# Antibody mutations against a DUF402 domain-containing protein

The target is a DUF402 domain-containing protein from the Terrabacteria group.

Target sequence: MDNNVQRDIQIQSYKHDESLHRIWEKATVIEESEDHIVVVNKRTKVIESNGRFWHTREPSVTWFYKDKWYNIIGIIKQDGIHFYCNIASPYLIDDEALKYIDYDLDIKVIDDFSYNVLDRNEYNKHKTRMAYSSKLKNILETELENLKLMIENREEPFNHDLIKSYYNKYLEDINHE

Starting antibody Fv, with heavy (H:) and light (L:) chains each numbered sequentially: VH: QVQLVQSGAEVKKPGSSVKVSCKASGGLYPTDYISWVRQAPGQGLEWMGWINVHFGTTNYAQKFQGRVIITADESSNTAYMELNSLKSEDTAVYYCAKAVGLGFGTPPLIWLSGMDIWGQGTMVTVSS VL: DIVLTQTPLSLPVSLGDQASISCRSSQSLVNSNGNNRLHWYLQKPGQSPKLLIYKASKRESGVPDRFSGSGSGTDFTLKISRVEAEDLGVYFCSQTLRASSITFGAGTKLELK

All structures and outcomes here come from computation, not from measurements of binding.

## Variant 1

Q: H:Tyr29 rests on the target's Lys66, H:Phe104 contacts Trp69, Ser89 and Ile101, and H:Gly105 grazes His16 (unprefixed residues are the target's). What do H:Y29I, H:F104Y and H:G105A do?

A: The variant is expected to be a weaker binder than the starting design, which is kept. H:Ile29 retains Lys66 and H:Ala105 settles against His16, but H:Tyr104 loses Ser89. Elsewhere, H:His54 loses a backbone hydrogen bond to Lys135 and H:Leu102 leaves Leu92, suggesting a less snug fit.

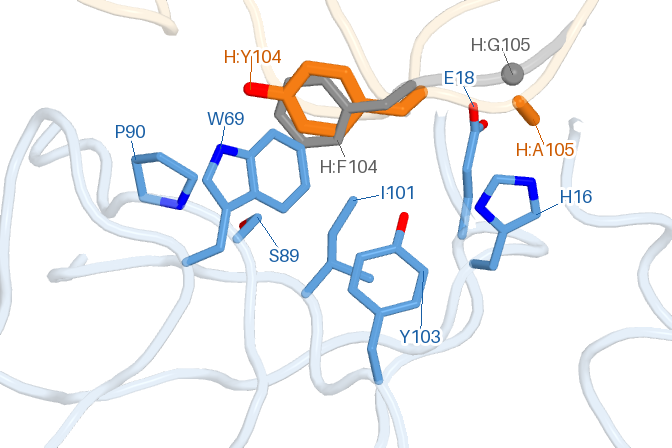
H:F104Y and H:G105A near His16, Trp69, Ser89 and Ile101, with old side chains gray, new ones orange and target residues blue. These views use one predicted model apiece and draw its polar contacts as dashes; the text follows the consensus of the predictions, so the two can differ.

## Variant 2

Q: H:Thr31 in CDR-H1 and H:Val100 in CDR-H3 both lean on Leu92. What follows from H:T31V and H:V100P?

A: They are expected to reduce affinity sharply, and the complex cannot be modelled reliably. Both substitutes are nonpolar, but proline may distort CDR-H3, or the threonine hydroxyl may be missed.

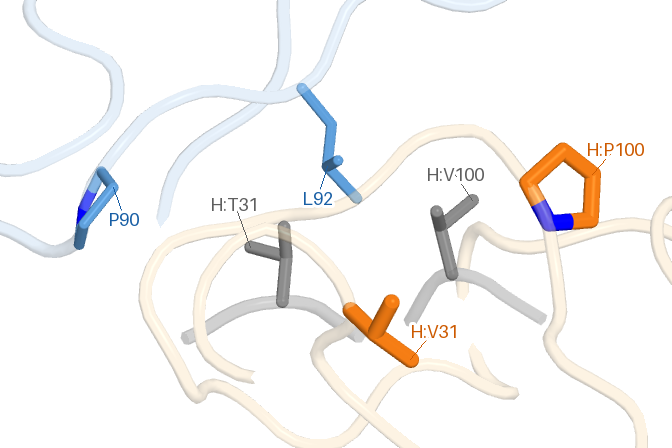
H:T31V and H:V100P, overlaid on the earlier pose, near Pro90 and Leu92.

## Variant 3

Q: H:Phe55 in CDR-H2 lies against Trp69, Lys135, Leu136 and Ile139, while H:Val100 touches Leu92. How do H:F55W and H:V100D fare?

A: A much weaker binder is expected, with no dependable pose. Tryptophan may crowd this largely hydrophobic patch, or the short, charged aspartate may sit poorly against Leu92.

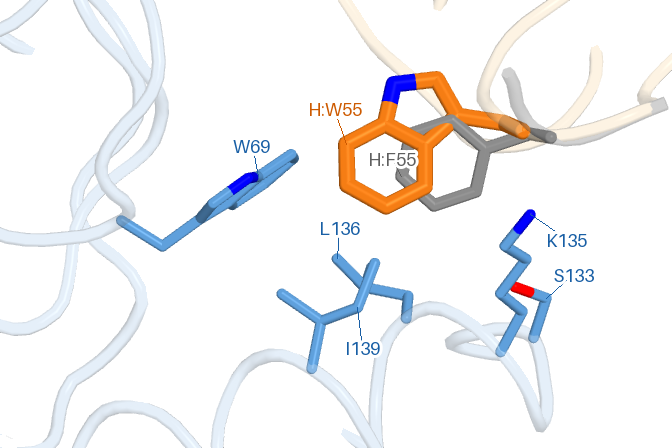
H:F55W, overlaid on the earlier pose, beside Trp69, Lys135, Leu136 and Ile139.

## Variant 4

Q: In CDR-H3, H:Leu102 contacts Leu92, Lys99, Tyr100 and Ile101. H:Ile110 meets Tyr14, Glu18 and Ile101, with a backbone hydrogen bond to Glu18. What about H:L102G and H:I110G?

A: This pair is expected to reduce affinity greatly, and the antibody's placement becomes uncertain. Glycines probably strip away hydrophobic packing while loosening the loop.

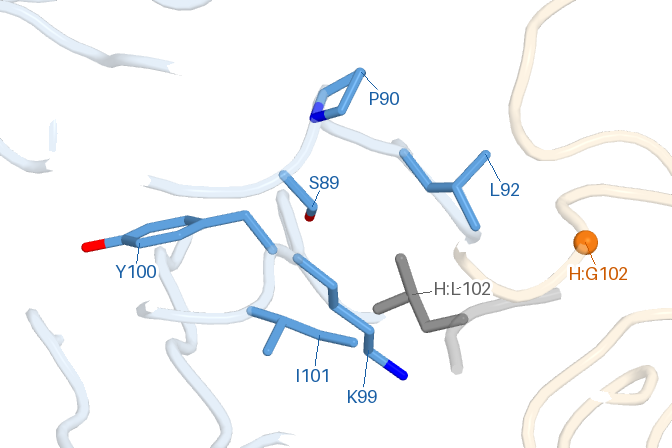
H:L102G, overlaid on the earlier pose, near Leu92, Lys99, Tyr100 and Ile101.

## Variant 5

Q: H:Trp111 rests against Leu92 and Lys99, and L:Lys58 in CDR-L2 forms a salt bridge with Asp95. What comes of H:W111Q and L:K58R?

A: Together they are expected to enhance affinity, making this the best design so far. L:Arg58 preserves the salt bridge, while H:Gln111 only brushes Tyr14. Arginine's broad charged group may suit Asp95, but the contacts do not clearly explain the gain.

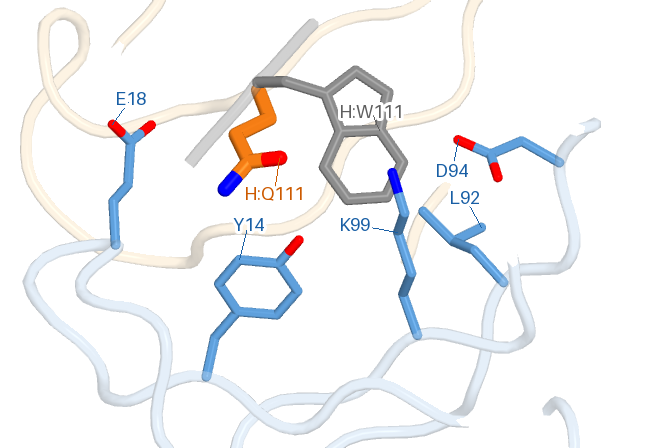
H:W111Q among Tyr14, Glu18, Leu92 and Lys99.

## Variant 6

Q: H:Tyr29 now hydrogen-bonds to the Glu34 backbone and contacts Lys66 and Asp67. H:Gly103 skims Ile101, and the H:Ile110 backbone bonds to Glu18. What happens with H:Y29N, H:G103Q and H:I110F?

A: The result is expected to be a far weaker binder than the best design so far, and no trustworthy pose emerges. Asparagine lacks tyrosine's reach, and the larger residues could crowd CDR-H3.

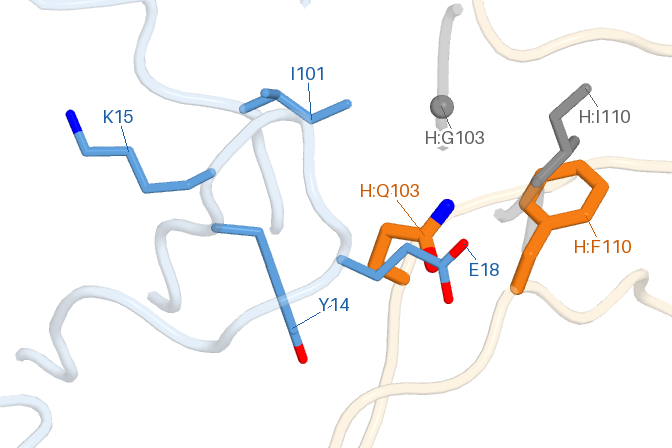
H:I110F and H:G103Q near Tyr14, Glu18 and Ile101.

## Variant 7

Q: H:Phe55 still contacts Trp69, Lys135, Leu136 and Ile139, and H:Pro108 grazes Glu18. What is the effect of H:F55L and H:P108S?

A: A stronger binder is expected, and both mutations carry forward. H:Leu55 only lightly touches Lys135 and Ile139, H:Ser108 has no lasting target contact, and L:Asn33 loses its hydrogen bond to Tyr14. These thinner contacts do not explain the improvement, though replacing proline might relax CDR-H3.

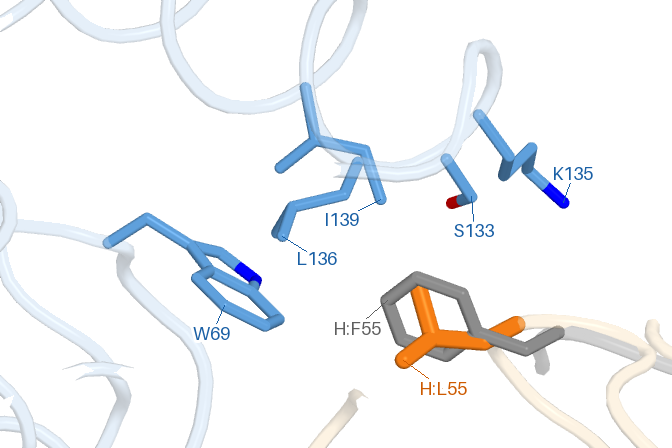
H:F55L beside Trp69, Lys135, Leu136 and Ile139.

## Variant 8

Q: H:Tyr29 engages Glu34, Lys66 and Asp67, H:Gly105 brushes His16, and L:Leu97 in CDR-L3 makes no consistent target contact. How do H:Y29R, H:G105D and L:L97Y turn out?

A: They are expected to reduce affinity substantially and are dropped. H:Asp105 hydrogen-bonds to Ser133 and meets Leu136, H:Leu102 regains Leu92, and H:Gln111 reaches Glu18. L:Tyr97 remains unengaged. However, H:Arg29 keeps only the like-charged Lys66, and that exchange may outweigh the additions.

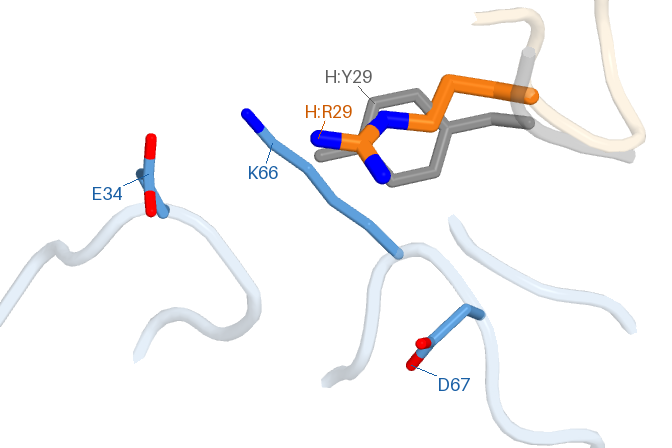
H:Y29R near Glu34, Lys66 and Asp67.

## Variant 9

Q: H:Leu102 sits against Tyr14, Lys99, Tyr100 and Ile101, and L:Arg58 pairs with Asp95. What do H:L102K and L:R58I bring?

A: The variant is expected to be a much weaker binder, with no credible docking position. Lysine would put a positive charge in a largely nonpolar site beside Lys99, and isoleucine cannot form the salt bridge. Either could be responsible.

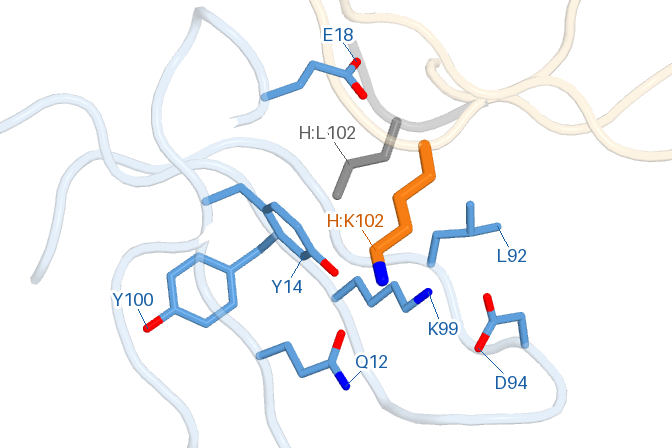
H:L102K, overlaid on the earlier pose, near Tyr14, Lys99 and Tyr100.

## Variant 10

Q: H:Val100 touches Leu92, H:Leu109 touches Asp17, and L:Asn35 in CDR-L1 hydrogen-bonds to Glu96. What results from H:V100E, H:L109I and L:N35K?

A: Affinity is expected to stay about the same, so the best design so far stands. H:Glu100 keeps Leu92 and adds a salt bridge to Lys66, H:Ile109 keeps Asp17, and L:Lys35 merely grazes Glu96. Gain and loss may cancel. Position H:100 appears to tolerate an acid, perhaps because glutamate is long enough to reach a partner.

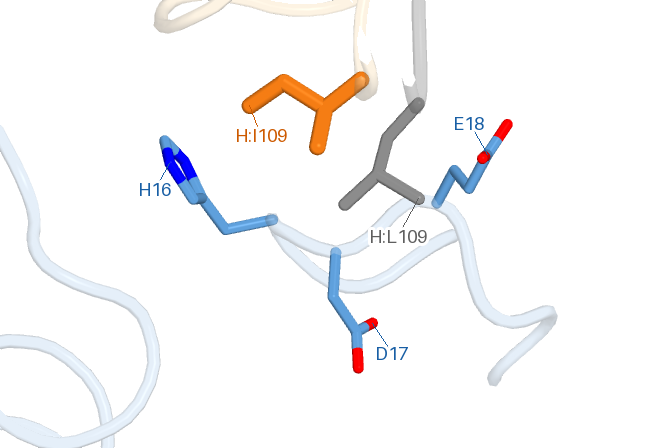
H:L109I beside His16, Asp17 and Glu18.

## Variant 11

Q: H:Pro30 nestles against Asp67, Trp69 and Pro90, H:Gly101 skims Leu92, and the framework residue L:Tyr54 skims Asp95. What about H:P30R, H:G101A and L:Y54L?

A: A large reduction in affinity is expected, and the modelled pose is unreliable. Long, charged arginine may fit poorly where proline meets the Trp69 and Pro90 rings, though the other mutations could also disturb loop shape.

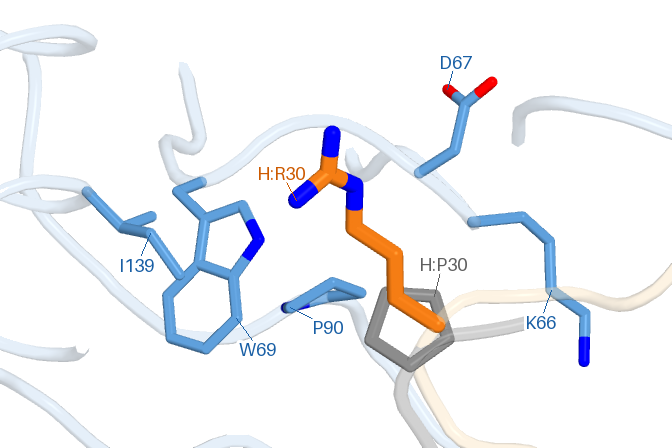
H:P30R, overlaid on the earlier pose, near Asp67, Trp69 and Pro90.

## Variant 12

Q: H:Gly105 brushes His16, H:Leu109 rests on Asp17, and L:Asn33 lightly touches Tyr14. How do H:G105D, H:L109Y and L:N33A fare?

A: This combination is expected to enhance affinity and becomes the best design so far. H:Asp105 hydrogen-bonds to Ser133, including its backbone, and contacts His16 and Leu136. H:Tyr109 spans His16 and Asp17, H:Gln111 gains a hydrogen bond to Glu18, and L:Ala33 has no persistent target contact.

Aspartate is a good hydrogen-bond acceptor and plausibly helps anchor the loop. It also reaches Ser133 in variant 8, hinting that the accompanying mutations cause that setback, but neither variant isolates it.

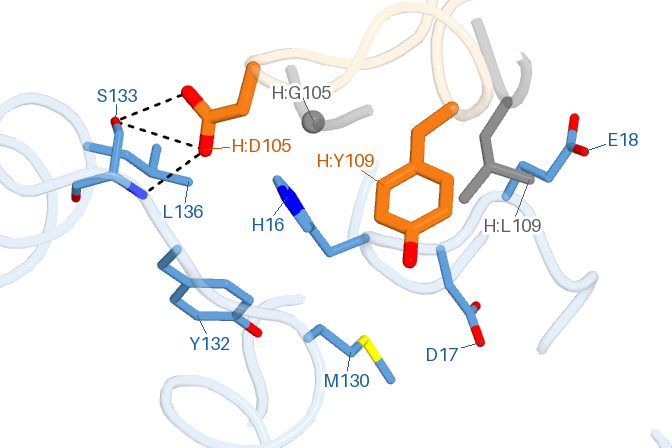
H:G105D and H:L109Y near His16, Asp17, Ser133 and Leu136.

## Variant 13

Q: H:Leu102 contacts Tyr14, Lys99, Tyr100 and Ile101, while L:Tyr54 grazes Asp95 and L:Arg58 forms a salt bridge with it. What follows from H:L102G, L:Y54L and L:R58K?

A: A far weaker binder is expected, with no convincing arrangement on the target. Lysine at L:58 pairs with Asp95 in the starting design, so suspicion falls more on the lost leucine packing or on L:Y54L, each present in an earlier setback.

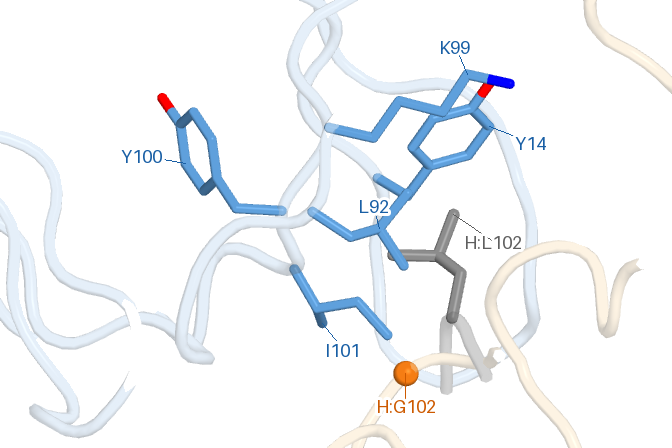
H:L102G near Tyr14, Lys99, Tyr100 and Ile101.

## Variant 14

Q: H:Leu55 lies against Lys135 and Ile139, and H:Phe104 against Trp69 and Ser89. What do H:L55V and H:F104Y do?

A: They are expected to reduce affinity markedly and are not kept. H:Val55 meets Trp69 instead of the Lys135 and Ile139 helix, perhaps being too short to reach it. H:Tyr104 keeps its neighbours and adds Ile101, yet its hydroxyl may be unwelcome here, which would also fit variant 1.

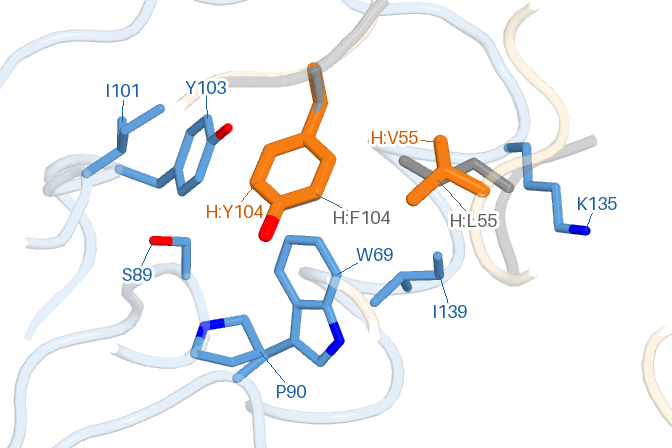
H:F104Y and H:L55V near Trp69, Ser89, Ile101, Lys135 and Ile139.

## The final design

Variant 12 is the overall best and is expected to be a much stronger binder than the start. It carries H:F55L, H:G105D, H:P108S, H:L109Y, H:W111Q, L:N33A and L:K58R, and its interface is modelled with confidence.

Final sequence: VH: QVQLVQSGAEVKKPGSSVKVSCKASGGLYPTDYISWVRQAPGQGLEWMGWINVHLGTTNYAQKFQGRVIITADESSNTAYMELNSLKSEDTAVYYCAKAVGLGFDTPSYIQLSGMDIWGQGTMVTVSS VL: DIVLTQTPLSLPVSLGDQASISCRSSQSLVNSAGNNRLHWYLQKPGQSPKLLIYKASRRESGVPDRFSGSGSGTDFTLKISRVEAEDLGVYFCSQTLRASSITFGAGTKLELK

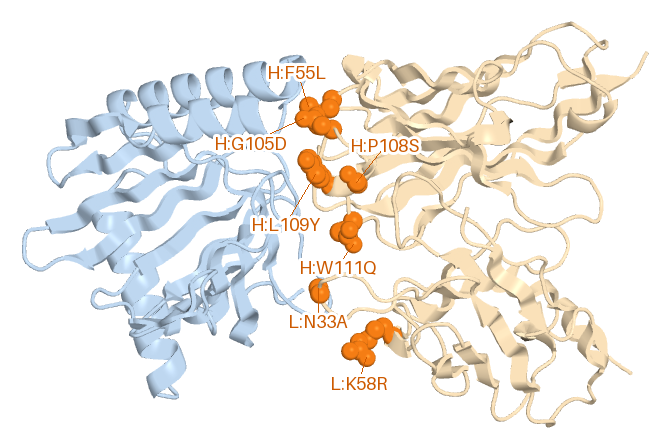
The final complex, with the target pale blue, the antibody pale orange and side chains that differ from the start as orange spheres.

## What this target wants

The predictions favor a nonpolar core: leucine at H:102 against Tyr14 and Lys99 through Ile101, phenylalanine at H:104 and proline at H:30 against Trp69, and leucine at H:55 against Lys135 and Ile139. H:Thr31 and H:Val100 cover Leu92, with glutamate apparently tolerated at H:100.

Around that core, they favor hydrogen-bonding side chains: tyrosine at H:29 for the Glu34 backbone, aspartate at H:105 for Ser133, and glutamine at H:111 for Glu18. Tyrosine at H:109 covers His16 and Asp17. The acidic Asp94 and Asp95 call for positive partners, supplied by L:Lys55 and L:Arg58.

The predictions argue against replacing H:Tyr29, H:Pro30 or H:Leu102, putting tyrosine at H:104, using tryptophan or valine at H:55, or removing the charge at L:58. Every variant combines mutations, so these individual preferences remain inferences, and added contacts alone do not guarantee better predicted affinity.